Side-chain replacements in a nanobody against a tRNA-binding domain

The target was the tRNA-binding domain of the phenylalanine–tRNA ligase beta subunit from Thermotoga maritima.

Target sequence: FNVSGEIITARVIERFDHPASEKLIVCKVDTGKRIYTVITADKTVNEGDYVILALEGATLNNGLKIEPREFKGVISEGMLCSLEELGLEEKSDRVYRFPDPVELGVNVV

Starting nanobody, numbered sequentially along the chain: DVQLVESGGGLVQAGGSLRLSCAASGFTFSETETYWGRQAPGKGREWVSGITASGSKTYYASSVKGRFTISRDNAKNTLYLQMNNLKPEDTALYYCATDDDGVWSPNGYSEYWGQGTQVTVSS

In silico complex, binder last:
Amino acid sequence: FNVSGEIITARVIERFDHPASEKLIVCKVDTGKRIYTVITADKTVNEGDYVILALEGATLNNGLKIEPREFKGVISEGMLCSLEELGLEEKSDRVYRFPDPVELGVNVV
Amino acid sequence: DVQLVESGGGLVQAGGSLRLSCAASGFTFSETETYWGRQAPGKGREWVSGITASGSKTYYASSVKGRFTISRDNAKNTLYLQMNNLKPEDTALYYCATDDDGVWSPNGYSEYWGQGTQVTVSS
């Protein structure tokens, strides 16, 4: 279990198609204290979803270290996690969504 | 294995032109978005231009719009960048890349890059 850093609950408050990709979306993600711009390839993510956001400095189960990263001209400030990245499943095909509303900004690790 | 091999770089005077090529293999090129990026000495990577799998849409960074033209030939598995009216600030290592190699993950964003081809624009 090699997950560490700021990995917190958040809510998707806006969702837009990426201006330079047919496969990416741009999300505005609210942690209760700050809104982040986050890019994902999971087009099933929608406004109102409660998600797990990994922020700069977090290390995920596969050893991936989160840092701001440009995707085709747009900076992504974090990553929306699946259960695979958190080490809770061997394979996940979707960003994890809480079934019910949760308090924002709560560290999940 | 995904392979991207760039060519066509060189030394050119300001105002000149170059055409870069990227030979792709190891994935279904015709179904994959591709793009050009560049890295100037001592700078981070900069996205330059992208193109949809079919070639129906093209995208450009503001710094190159109107001067660079991206295109692709899906029958030849080749991506192109026509660079006109080159400026000294275009000096960089140019690489082609793909972020959709047929191995898709909802949060796993796989990027593959070529080794790059050097473009040097003298004043």

All structures and changes in binding described here come from a model's prediction of each variant's interface, and none was measured.

The first trial made N107→Y, G108→R and Y109→W in CDR3, and predicted affinity was higher than at the start. N107 had only grazed the target, whereas Y107 lay against target I66, R69, F71 and M79 and hydrogen-bonded to the backbone of E67, S76 and G78. R108 added salt bridges to target E84 and E85, while W109 kept target L24 but gave up F71. The pose shifted too, so no one replacement could take the credit. All three were carried forward.

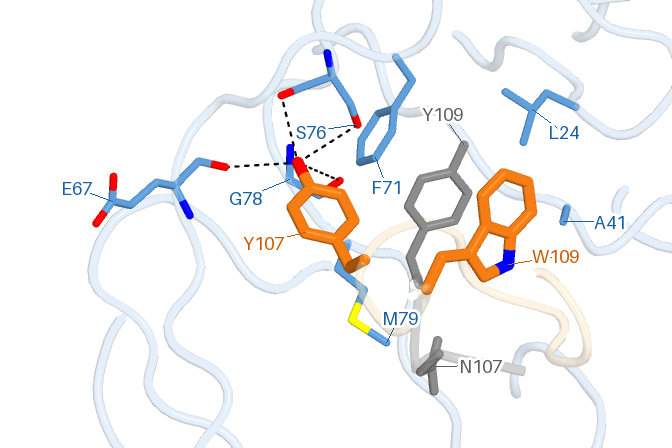
N107→Y and Y109→W near target L24, F71, S76 and M79, with the old binder laid onto the new pose, old side chains gray, new ones orange and target residues blue. These views use one predicted model apiece and draw its polar contacts as dashes; only those that persist from model to model count as bonds in the text.

E33→N in CDR1, with Y107→W and W109→Y, scored far below the best design so far. The model could not place this variant reliably. Losing the salt bridge from E33 to target K72 may have mattered, as may exchanging the hydrogen-bonding tyrosine for a bulkier ring.

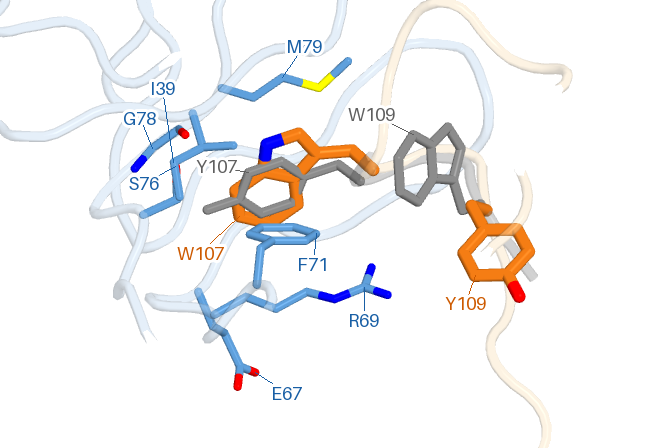
Y107→W and W109→Y beside target E67, R69, F71 and M79.

The next trial combined E33→H, Y59→M in CDR2 and S105→G in CDR3, and was strongly disfavored by the calculation. No dependable pose emerged. The replacements removed the acid paired with target K72 and the ring resting on target P19 and A20, and glycine may have loosened the loop.

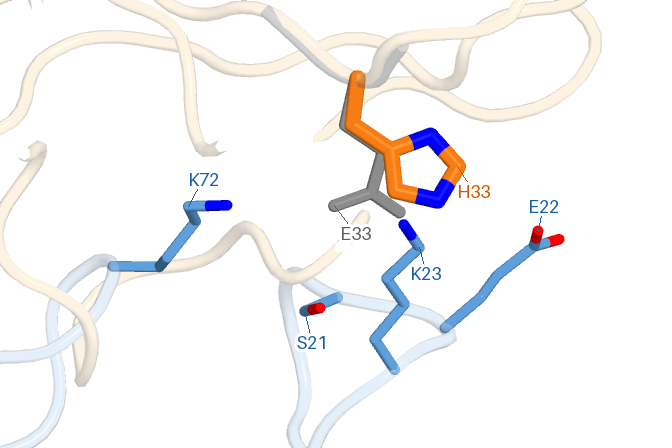
E33→H near target S21, E22 and K72, with the variant laid onto the earlier design's pose.

With Y59→H and, in CDR3, V103→M, predicted affinity was essentially unchanged. Histidine covered target P19 and A20 as tyrosine had, and methionine, like valine, only brushed target A41. Another flat ring therefore seemed acceptable at 59, but neither replacement was kept.

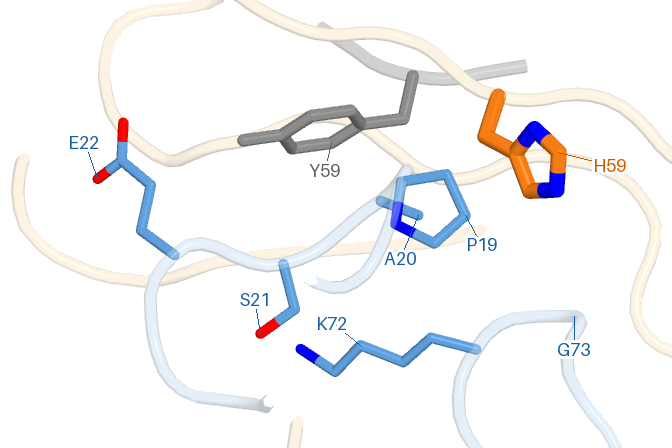
Y59→H beside target P19, A20 and S21.

Y59→K, together with P106→Q and R108→S in CDR3, was computed to be very unfavorable. The pose was too uncertain to interpret. In the best design so far, P106 sat against target L24, I39, T40 and F71, a largely nonpolar patch that probably suited proline better than a flexible amide. Serine also lacked the charge that had paired R108 with target E84 and E85.

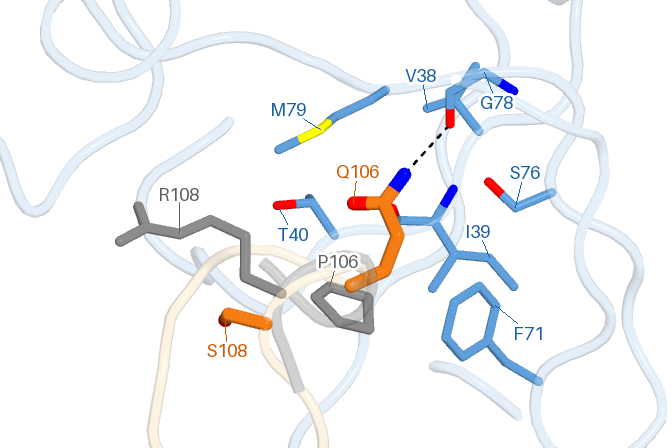
P106→Q and R108→S near target I39, T40, F71 and M79.

The CDR3 pair W104→F and S110→K scored above the best design so far. Phenylalanine preserved the main-chain hydrogen bonds to target T40, A41 and D42 and much of the packing, though it no longer reached L80, C81 or E85. Binder S105 settled against target M79, and K110, like the serine before it, had no stable partner. These contacts did not clearly explain the gain. Both replacements were retained.

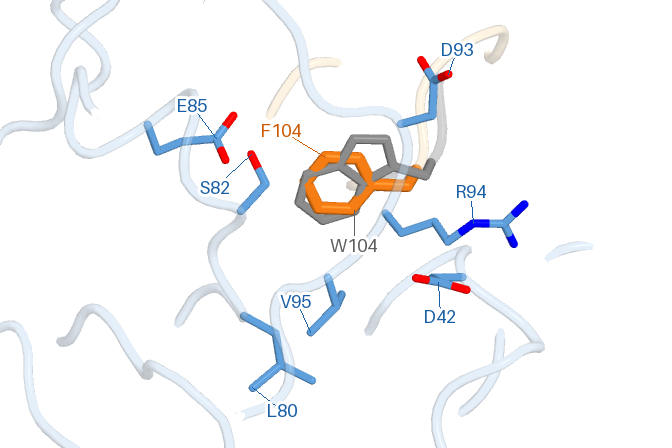
W104→F among target D42, S82, D93, R94 and V95.

Predicted affinity was lower after Y35→D in CDR1, Y59→V and F104→E. D35 traded packing against target K72 for a salt bridge, and V59 held target A20 but lost P19 and S21. E104 kept the backbone bonds, yet shed contact with target M79 and V95 and brought its negative charge near target E85. Reduced packing and repulsion plausibly outweighed the new ion pair.

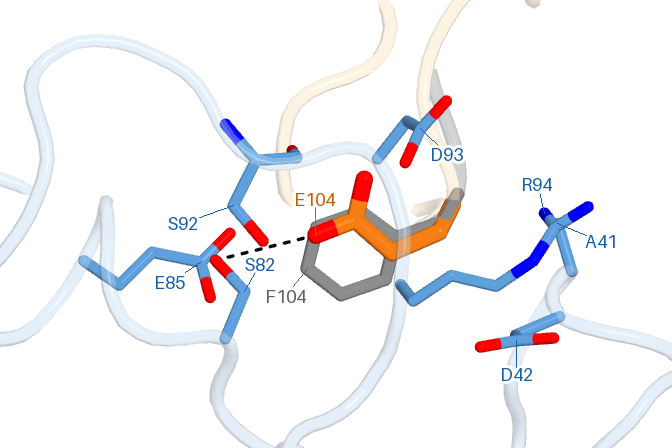
F104→E near target D42, S82, E85 and D93.

The calculation strongly disfavored S105→L with R108→W. Leucine touched target M79 and E85, and tryptophan reached target L64 and hydrogen-bonded to E85, but the arginine's salt bridges were gone. Binder P106 also lost target I39, and Y107 its bond to target G78, suggesting that the added bulk disturbed the residues between the replacements.

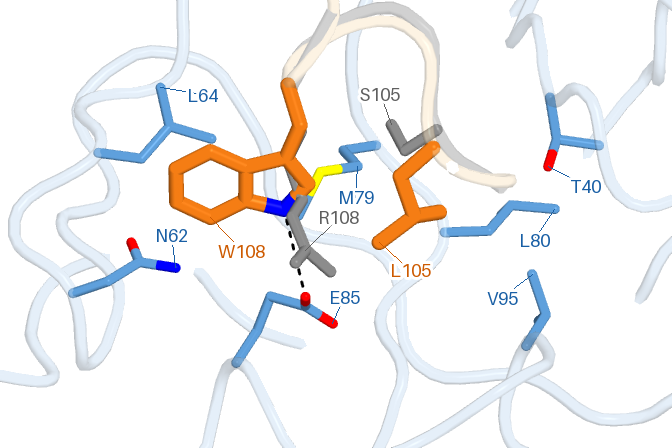
S105→L and R108→W beside target L64, M79 and E85.

P106→R, Y107→Q and E111→N, all in CDR3, scored far below the best design so far. There was no trustworthy pose to inspect. Two well-packed rings had become flexible polar chains, and the acid that paired with target R69 had been removed, so any of the three could have contributed.

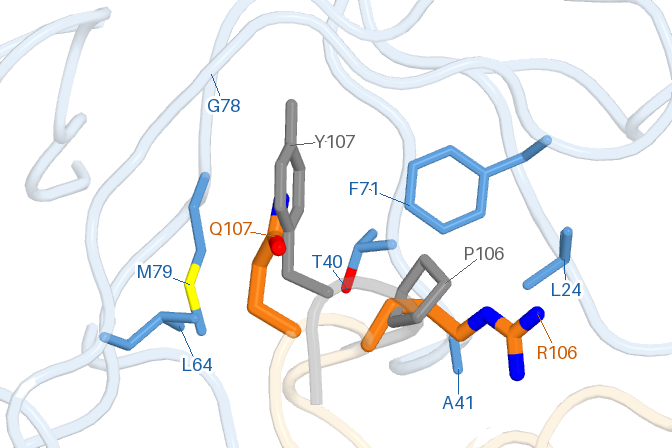
P106→R and Y107→Q near target L24, T40, F71 and M79.

T52→N in CDR2, with F104→Y and Y107→N, was computed to be unfavorable. N52 made a hydrogen bond to target E22, where threonine had simply packed. However, Y104 lost the backbone bonds to target T40, A41 and D42, and N107 bonded to target E85 in place of the tyrosine's whole network. The cost seemed to lie in CDR3.

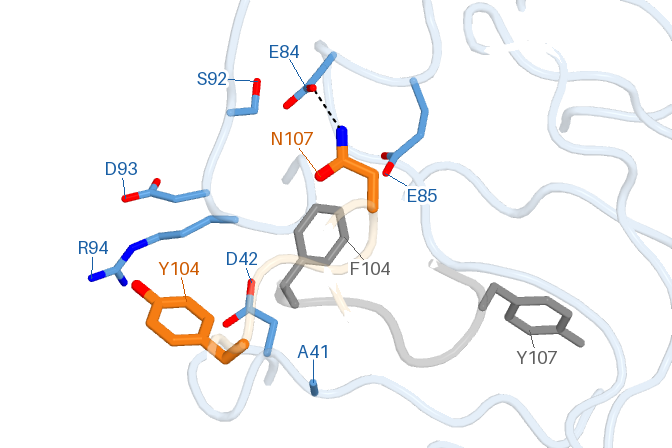
F104→Y and Y107→N near target D42, E85 and D93.

For Y35→W, Y59→R and Y107→A, predicted affinity was much lower. W35 still met target K72, and R59 still met target P19 and A20. Alanine, though, made only a backbone bond to target R69, and the unchanged binder F104 lost its main-chain bonds. The ring at 107 may thus have helped seat the neighboring stretch of loop.

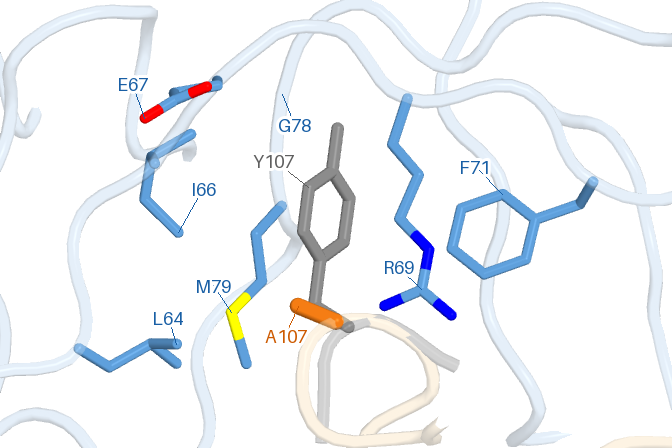
Y107→A beside target I66, R69, F71 and M79.

Another CDR3 trial, D99→E, P106→Q and Y107→F, was heavily disfavored by the calculation. E99 maintained the salt bridge to target K72. Q106 left the proline's patch for target M79, F107 moved toward target L60, N62 and L64, and binder F104 again lost its backbone bonds. Tyrosine's hydroxyl may have helped position the ring, but the loss of proline could equally explain the rearrangement.

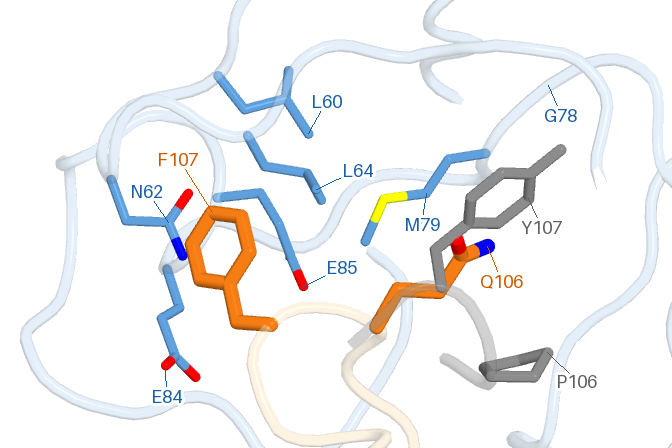
P106→Q and Y107→F near target L60, L64, M79 and E85, with the old binder laid onto the new pose.

Y59→W, F104→Y and Y107→S together scored below the best design so far. The pose shifted, with W59 lying along target A20, S21 and E22 and S107 hydrogen-bonding to target N62 and E85. Y104 retained only target D93, and binder P106 came away from target L24 and I39. The new polar contacts apparently did not repay the lost packing.

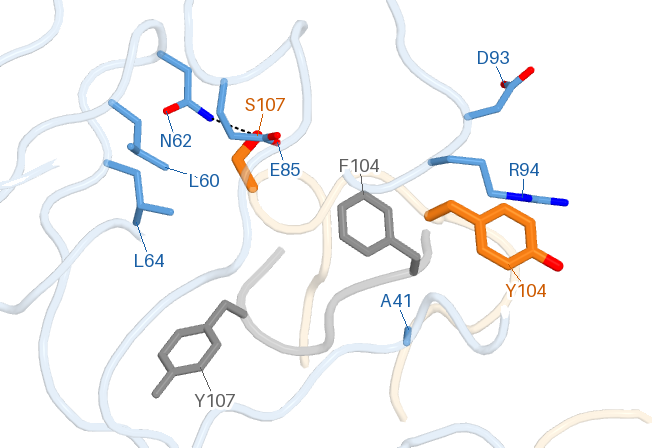
F104→Y and Y107→S near target N62, E85 and D93, with the old binder laid onto the new pose.

T52→N with V103→S was computed to be favorable. N52 both packed against target E22 and hydrogen-bonded to it, as suits an amide next to a carboxylate, while S103 only skimmed target A41, as valine had. The added bond was a plausible cause, though it was not isolated from the change at 103. Both were carried forward, although T52→N had earlier been part of a losing combination.

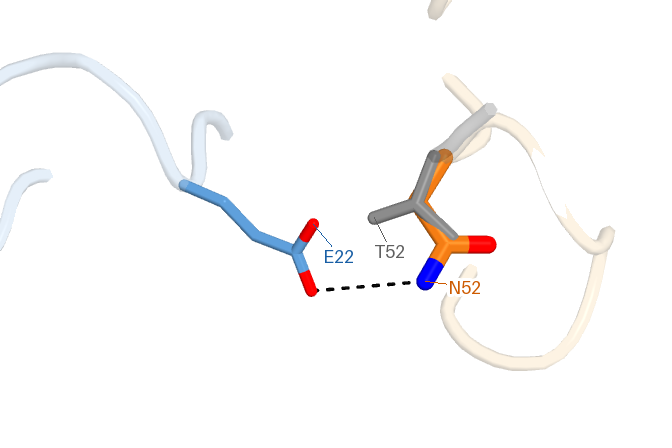
T52→N beside target E22.

Y35→D, S103→R and S105→R gave a much lower predicted affinity. D35 again formed a salt bridge with target K72, but neither arginine found a firm partner, and position 105 lost target M79. In the shifted pose, binder D100 took over from D101 in pairing with target K23. Extra positive charge seemed of little use without an acid to meet it.

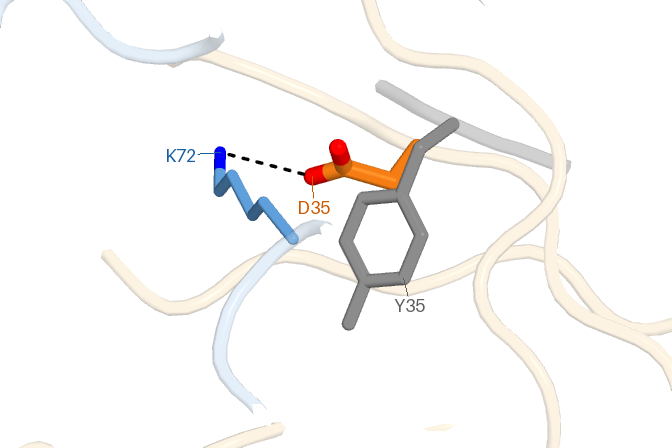
Y35→D beside target K72.

The combination S105→Q, Y107→P and R108→Y was disfavored by the calculation. Q105 and Y108 both hydrogen-bonded to target E85, but neither could supply the arginine's salt bridges. P107 touched target F71 and M79 while missing I66 and the bonds to the E67 and S76 backbone, which probably made it only a partial substitute for tyrosine.

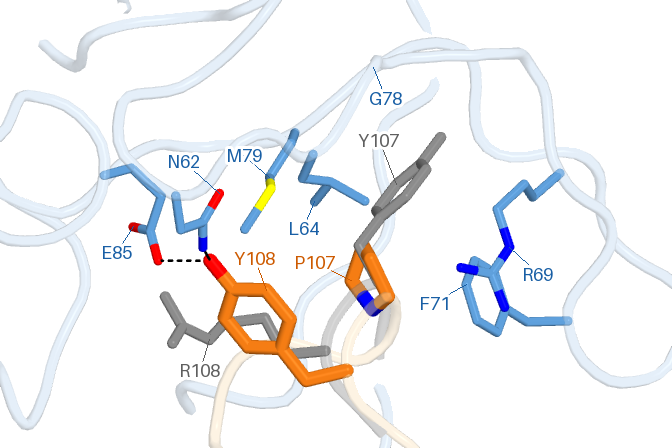
Y107→P and R108→Y near target N62, F71, M79 and E85.

D101→E, G102→S and F104→V in CDR3 scored above the best design so far. E101 preserved the salt bridge to target K23, and the backbone of S102 bonded to target K91, where glycine had made no lasting contact. V104 kept main-chain bonds to target T40 and A41 and rested on D42, D93 and R94, so an aromatic ring appeared unnecessary there. Binder R108 lost its pairing with target E84 but gained contacts with N61 and L64. All three replacements were kept, their separate contributions unresolved.

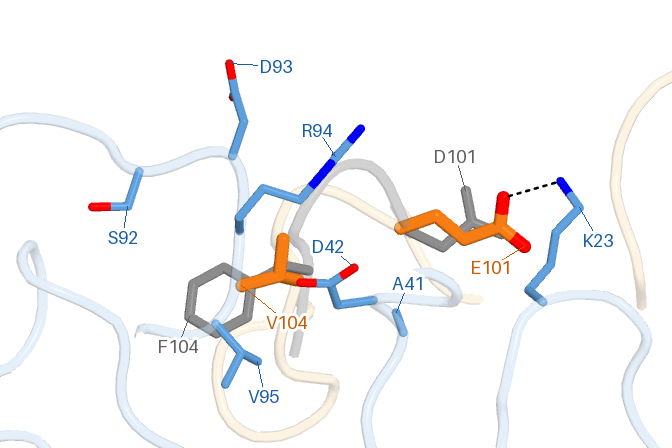
D101→E and F104→V near target K23, A41, D42, D93 and R94.

The best design overall carried T52→N, D101→E, G102→S, V103→S, W104→V, N107→Y, G108→R, Y109→W and S110→K. Its interface was confidently modelled, and its predicted affinity was far higher than that of the starting nanobody.

Final sequence: DVQLVESGGGLVQAGGSLRLSCAASGFTFSETETYWGRQAPGKGREWVSGINASGSKTYYASSVKGRFTISRDNAKNTLYLQMNNLKPEDTALYYCATDDESSVSPYRWKEYWGQGTQVTVSS

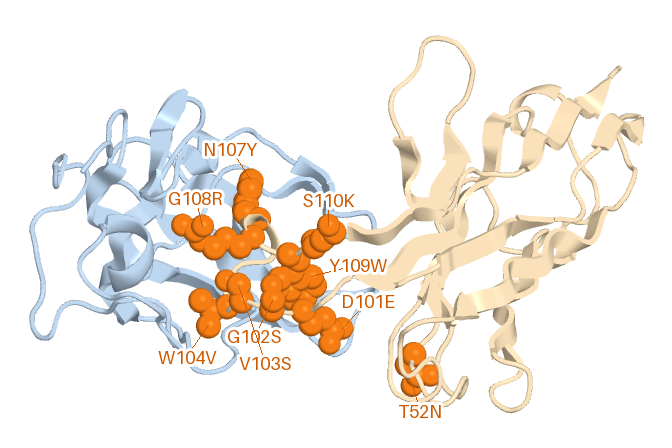
The whole final complex, with the target pale blue, the binder pale orange and the side chains that differ from the start as orange spheres.

The predictions favored an interface built around binder positions 104 to 108. They preferred proline at 106 against target L24, I39 and F71, tyrosine at 107 to combine packing with hydrogen bonds to the target backbone, and arginine at 108 facing target E85. Every variant that replaced one of these fared worse, though always with other replacements present. At 104, tryptophan, phenylalanine and valine all appeared in improved designs, each with its backbone bonded to target T40, and a small serine remained the preference at 105.

Around that core, the favored design matched the target's charges. Binder acids at 33 and 99 met target K72, those at 101 and 111 met target K23 and R69, and binder N52 and K57 met target E22. Binder rings at 35, 47, 59 and 109 covered target K72, P19, A20 and L24. The predictions disfavored combinations that removed the acid at 33, put an acid at 35 or 104, or enlarged 105, as well as those that gained scattered polar contacts while unseating the middle of CDR3.